The target was a bacterial four helix bundle protein with the sequence: MRDNPLAEKSYEFALKIVSLYKSVVVDKREYVLSRQLLKSGTSIGANISEANDAISKADFSAKISIAYKESLETKYWLSLLPDSEYMPEEKANQLIIKADELSKIMFSILKKQELENNNFSLIIAN

The starting binder was a nanobody (VHH) with the sequence: EVQLVESGGGVVQPGGSLRLSCAASGFTDPIIVMYWYRQAAGIERELIASILDSGSTQYVDSVKGRFTISRDNSENTMYLQMNSLRAEDTGLYYCAALTVSSGGRLYDYWGQGTLVTVSS

Structure prediction before any mutation:
């Protein structure tokens, strides 16, 4: 799982998300929004790991697409929770930067896969 | 046959500069992102900088403002310009790359490393 830079980065990110989740639960007794953050933030690495074991090119692209979507959702929660005073803004911003890096790597992968498939170039305009 | 080869390491005084190169050869799959890692004696290897095929860069705080990563896709070479070097920058510097195959597989590749020594 952690034998390449993408797998390593996404696992390290997941550990930070777990740590942040624990602090929100313990310190603020917030369980609903923080669980959403936990789910989306740890799913990034889980789907990247599954992509390496994909049974087809289509399955690979689907798993990376899910991981990408989860990274965008994670950035949303990392904005919402500090705006709702459930966590420090500085800590959330540090994780937003890391999630954005993962998003950009996954976007680049999807773009390369799209070009080889000769399929829709409308997955991501960016 | 796929290779990443670092060069440009050496001995330099504090405050000095070095430019590392990482030449990629034999790659048939697109290189999505390239990285520089460093490893000081007795310490775990750390990622210090990355550059995507788009040119987007990221740095760890300890090198931000002093190191600049760049990439020449036409020559398939990545560079690390290291300025204002400090004794704590001493270590073995590794190049790494992430690729995606046409069959939808992610692969990582590593260079052998180039030694940078910062001493007075």

The site was largely helical. It comprised target residues from Asp3 to Lys9, a patch from Asn52 to Phe60, and a helix face from Glu101 to Glu116, where Ile105 and Ile109 lay among polar and charged side chains. Numbering is sequential along each chain and follows no antibody scheme. All structures and binding outcomes described here were computed rather than measured.

The first candidate, combining Q58I in CDR2 with L98F in CDR3, was predicted to bind far more loosely than the starting nanobody, which remained the working design. Binder Gln58 had rested against target Glu101, and binder Leu98 against target Asn4 and Leu6. The candidate could not be placed reliably, and neither change could be singled out.

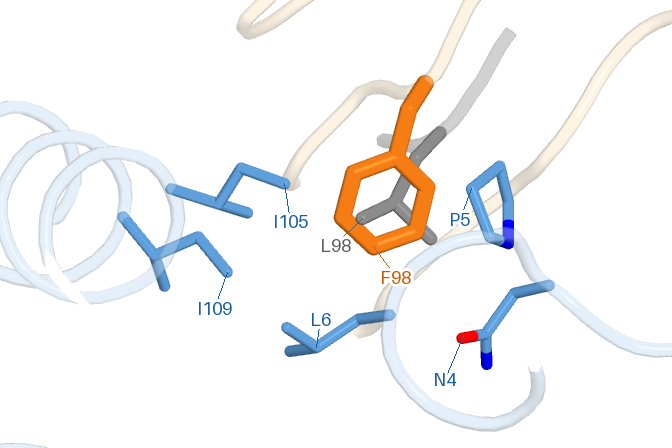
L98F beside target Asn4, Pro5 and Leu6, with the old side chain gray, the new one orange and target residues blue. Only one of the repeated predictions is pictured each time, with dashes for its possible hydrogen bonds; the text follows the consensus of the predictions, so the two can differ.

According to the prediction, the Y35I and L106Y variant bound much worse than the working design. Binder Tyr35 in CDR1 had covered target Pro5, while Leu106 in CDR3 had met target Phe60 and Ile109. No dependable pose emerged, possibly because one or both hydrophobic contacts no longer fitted.

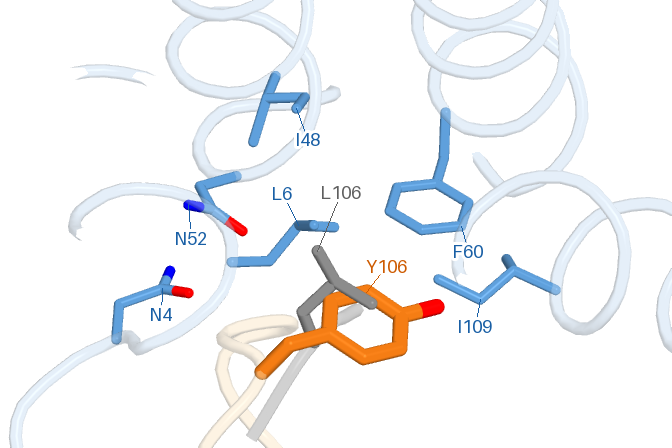
L106Y near target Phe60 and Ile109.

With R105V and D108N swapped into CDR3, the nanobody ended up a stronger predicted binder and became the working design. Binder Val105 gave up the arginine's hydrogen bonds to the backbone of target Asn52 and Asn52's neighbor Ala54. Binder Asp108 had held a negative charge near target Asp3, whereas Asn108 hydrogen-bonded to that residue's backbone and still met target Asn4 and Pro5. Relief of charge repulsion may have outweighed the lost bonds.

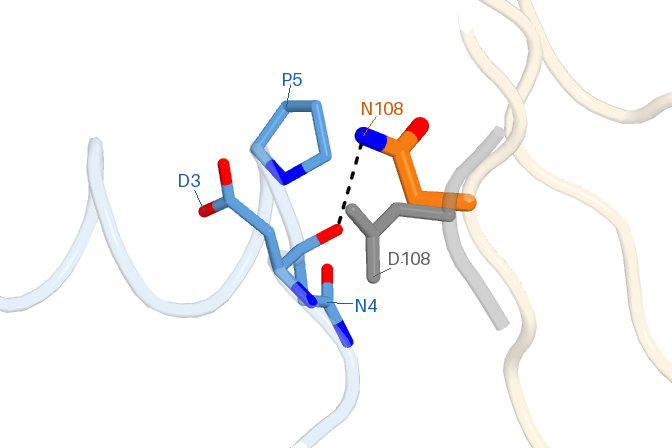
D108N beside target Asp3, Asn4 and Pro5.

In the V105R variant, modelled binding was about as strong as in the working design, so valine stayed. Neither side chain held a steady target contact. Because this candidate differed from the start only by D108N, it pointed to that change as the source of the preceding gain.

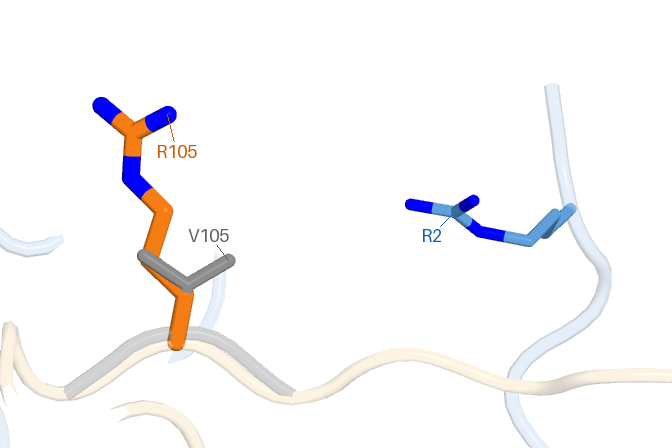
V105R shown with target Arg2.

L98F alone gave tighter predicted binding and was carried forward. Binder Leu98 had only grazed the target in the working design, but the larger ring lay against target Asn4, Pro5 and Leu6. Better filling of this space apparently offset two lost contacts, binder Leu47 with target Lys9 and binder Ser50 with target Glu101. The result also cast suspicion on Q58I in the first candidate, although the background differed.

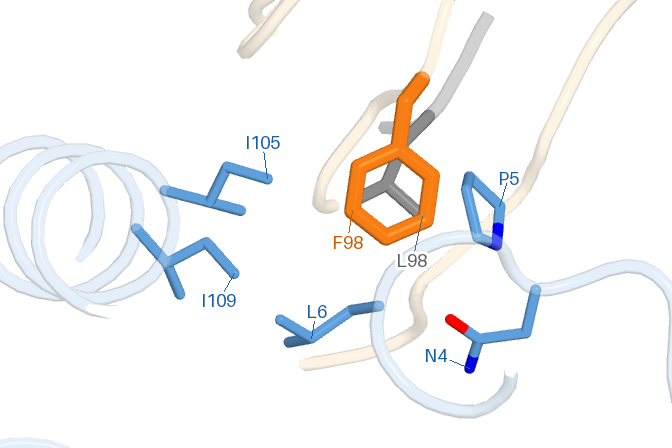
L98F among target Asn4, Pro5, Leu6, Ile105 and Ile109.

The variant carrying P30E and N108F was predicted to bind better than the working design, and replaced it. In CDR1, Glu30 kept the proline's contact with target Lys112 and added a salt bridge to it. Binder Phe108 covered target Asp3 and Pro5, where the asparagine had by then held only Pro5. Binder Val33 and Asp53 also gained packing against target Ile105 and Lys112, respectively. Charge pairing, the broader ring or both could have helped.

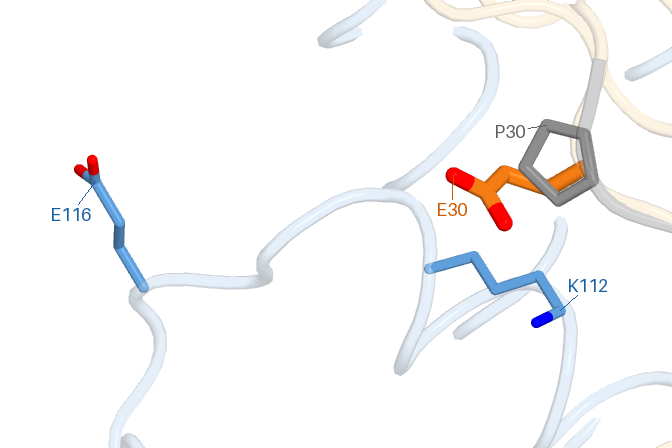
P30E near target Lys112 and Glu116.

Introducing D53E and S56T into CDR2 left a far weaker predicted binder, and both were dropped. Binder Asp53 had made a hydrogen bond to target Ser108 and a salt bridge to target Lys112, while binder Ser56 had hydrogen-bonded to target Lys104. The candidate had no reliable placement. Polar bonds depend on geometry, so even these conservative changes may have misaligned them.

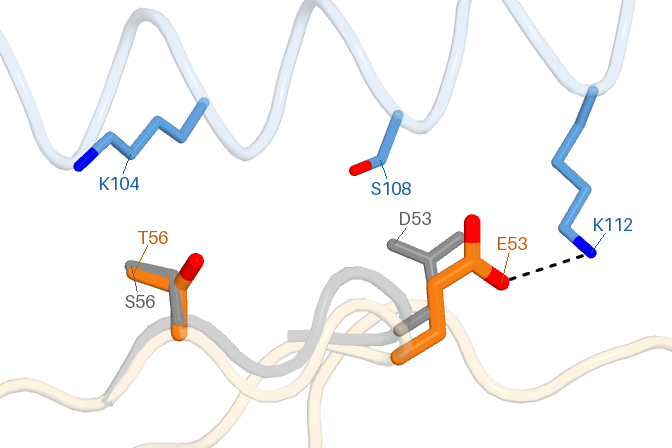
D53E and S56T with target Lys104, Ser108 and Lys112.

In the S54D and V105R variant, computed binding was stronger than in the working design, and both changes were kept. Binder Asp54 brushed target Lys104 and binder Arg105 brushed target Ala54, where neither predecessor had made steady contact. Binder Phe98 lost a contact with target Ile105. Attraction between the aspartate and the lysine was plausible, but such faint contacts did not clearly explain the gain.

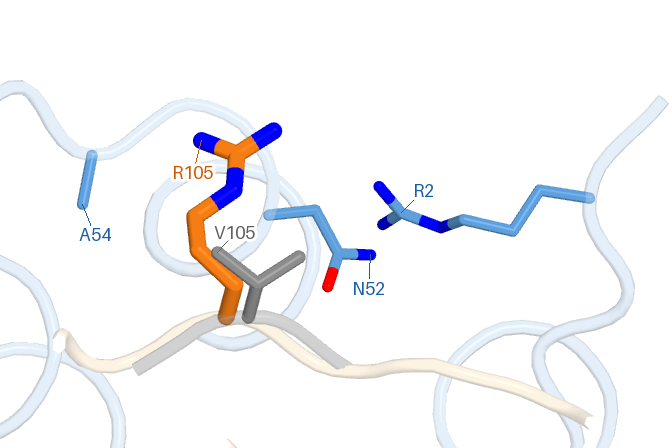
V105R near target Arg2, Asn52 and Ala54.

G104L loosened predicted binding greatly and was not retained. Gly104 in CDR3 had skimmed target Lys57, Phe60 and Gln113, and the leucine variant gave no trustworthy complex. Glycine takes little room and allows unusual backbone angles, either of which the loop may have needed.

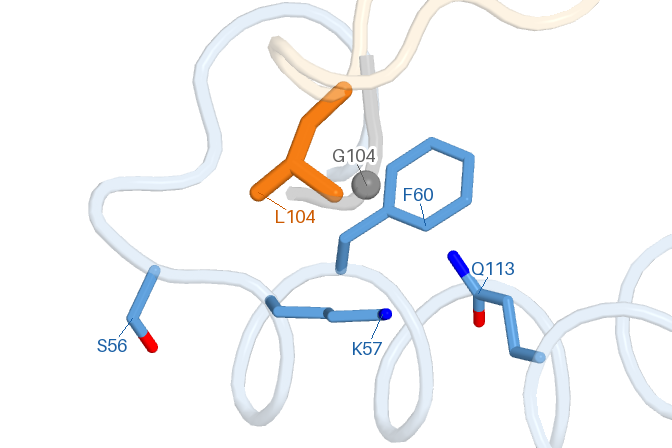
G104L beside target Lys57, Phe60 and Gln113.

By the prediction, the S56R and V100K variant bound far worse than the working design. Binder Ser56 had lightly touched target Lys104, and binder Val100 had nestled against target Phe60 and Lys112. The new pose was uncertain, but both changes introduced long, positive side chains at positions near target lysines, suggesting repulsion or crowding.

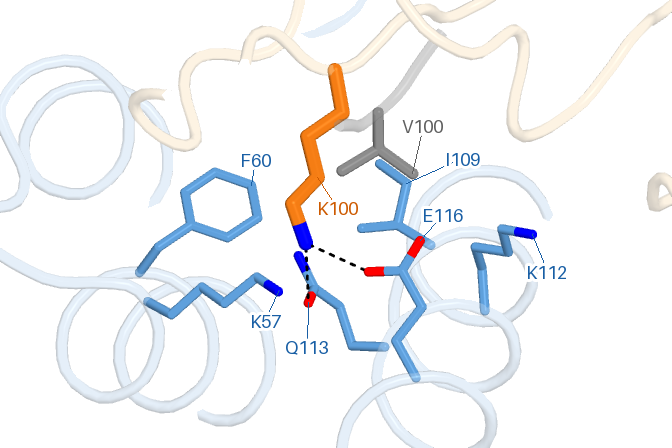
V100K among target Lys57, Phe60, Ile109 and Lys112.

With D53G swapped in, the nanobody was predicted to be a much weaker binder, so aspartate stayed. Glycine lost the hydrogen bond to target Ser108 and both the salt bridge and packing with target Lys112. Neighboring binder Leu52 also came off target Ile105. This single change implicated the aspartate as an anchor for CDR2.

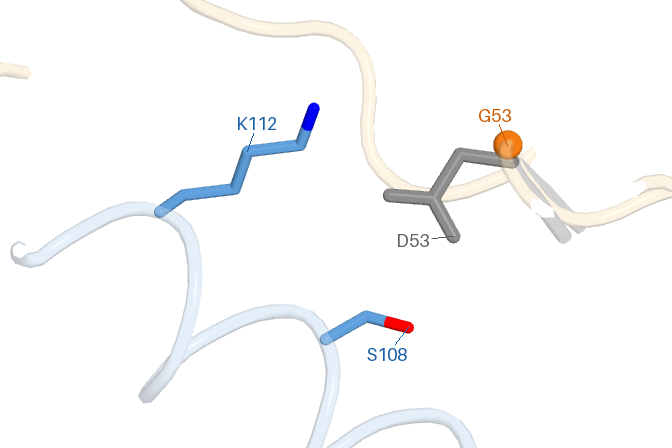
D53G beside target Ser108 and Lys112.

In the L106I variant, modelled binding was far weaker than in the working design. Binder Leu106 had fitted against target Phe60 and Ile109, whereas its isomer yielded no convincing pose. Isoleucine is similarly hydrophobic but branches closer to the backbone, so shape seemed to matter, consistent with the earlier candidate containing tyrosine here.

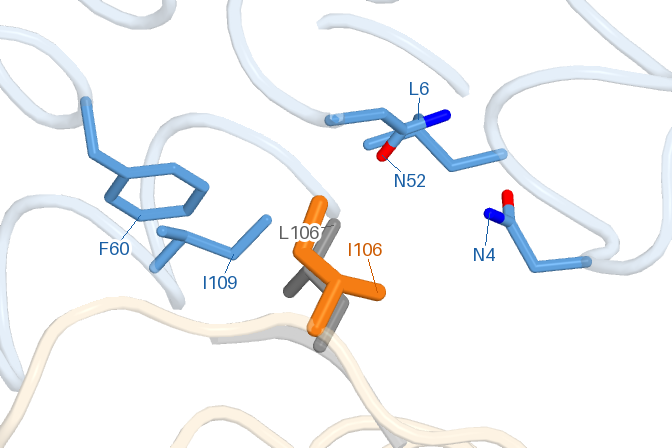
L106I near target Leu6, Phe60 and Ile109.

Together, L52Q and D53Y gave much looser predicted binding and were discarded. Binder Leu52 had lain across target Lys104 and Ile105, next to the polar bonds of binder Asp53. No pose could be trusted. Making the first position polar, or replacing the second's charge with a bulky ring, could each have been responsible.

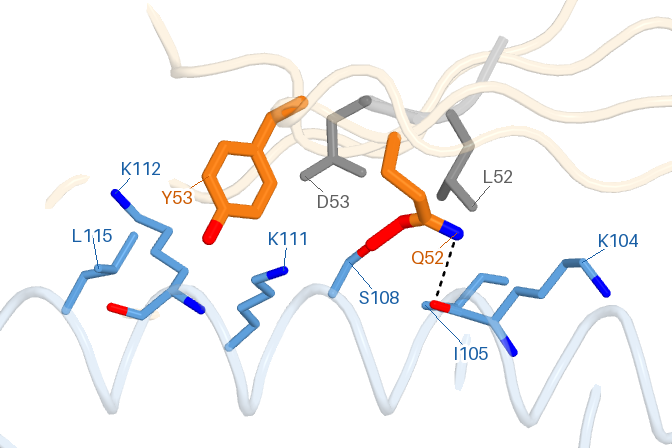
L52Q and D53Y with target Lys104, Ile105, Ser108 and Lys112.

The F108S variant was computed to bind far worse than the working design. Binder Phe108 had pressed on target Asp3 and Pro5, while serine scarcely reached that stretch. As both side chains are uncharged, avoiding repulsion was apparently not enough, and contact area probably mattered too.

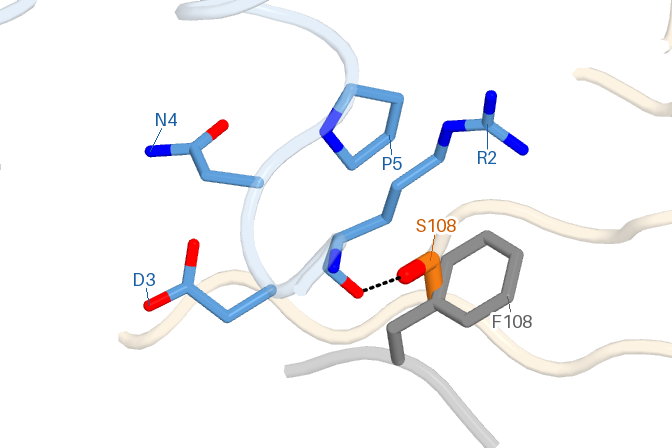
F108S beside target Asp3, Asn4 and Pro5.

Placing S102D and G104L in CDR3 produced a far weaker predicted binder, and neither was kept. Binder Ser102 had formed a backbone hydrogen bond with target Lys57, but the candidate's position on the target was unresolved. G104L had already caused a large loss alone, so the effect of S102D remained unknown.

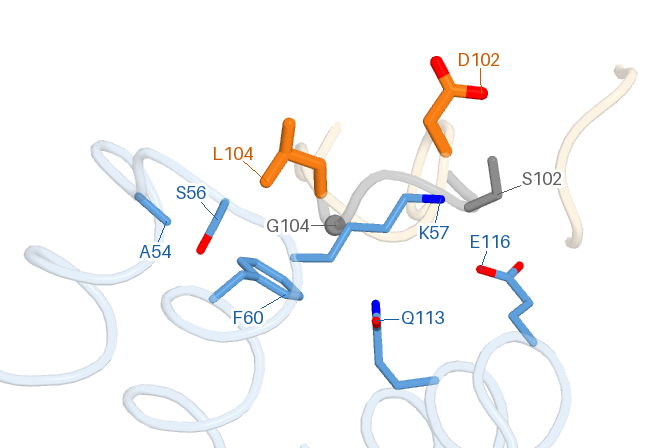
S102D and G104L near target Lys57, Phe60 and Gln113.

In the Y35L variant, predicted binding was much weaker than in the working design, which stood unchanged. Binder Tyr35 had rested on target Pro5, and leucine gave no dependable pose. Aromatic rings pack well against proline, which could explain this result and fitted the earlier candidate containing Y35I.

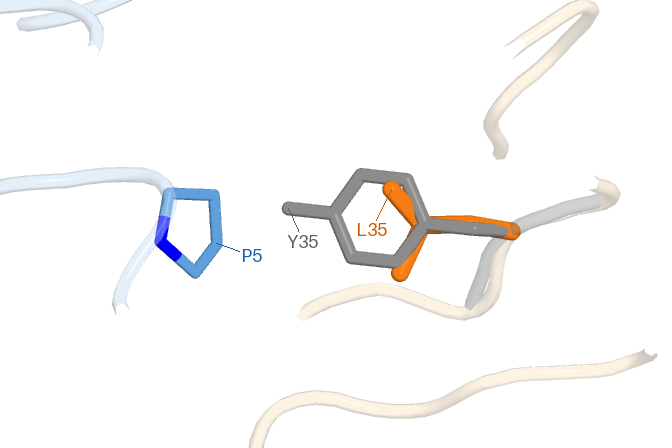
Y35L, laid onto the earlier design's pose, beside target Pro5.

The best design overall carried P30E, S54D, L98F and D108F, with binder Arg105 restored, and was predicted to bind far better than the start, with a confidently modelled interface. Its sequence was: EVQLVESGGGVVQPGGSLRLSCAASGFTDEIIVMYWYRQAAGIERELIASILDDGSTQYVDSVKGRFTISRDNSENTMYLQMNSLRAEDTGLYYCAAFTVSSGGRLYFYWGQGTLVTVSS

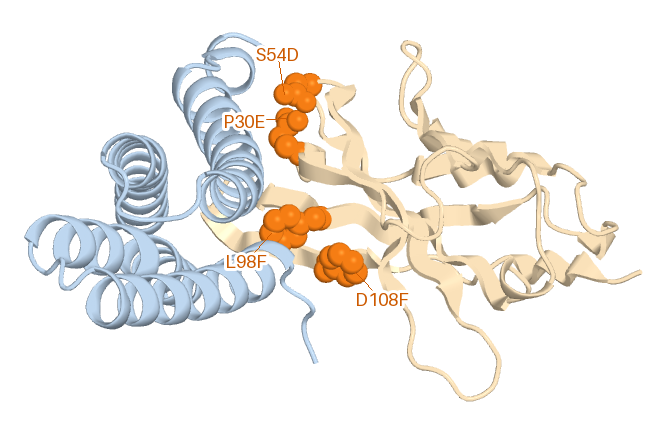
The whole final complex, with the target pale blue, the binder pale orange and side chains that differ from the start as orange spheres.

Taken together, the predictions favored aromatic side chains at binder positions 35, 98 and 108, gathered around target Pro5. They favored closely fitting aliphatic residues on the remaining hydrophobic surface: binder Leu106 and Val100 at target Phe60, and binder Ile32, Val33 and Leu52 along target Ile105 and Ile109, although of these only Leu106 was changed alone. The clearest polar requirement was binder Asp53, bonded to target Ser108 and Lys112. Binder Glu30 and Asp54 added acidic groups near target lysines, each as part of a favorable pair, while binder Ser101 and Ser102 supplied backbone hydrogen bonds. The predictions argued against a negative or very small side chain at binder position 108, leucine at 35 or 104, altered branching at 106 and loss of the aspartate at 53. Less certainly, they disfavored isoleucine at 58 and added positive charge facing the target's lysines.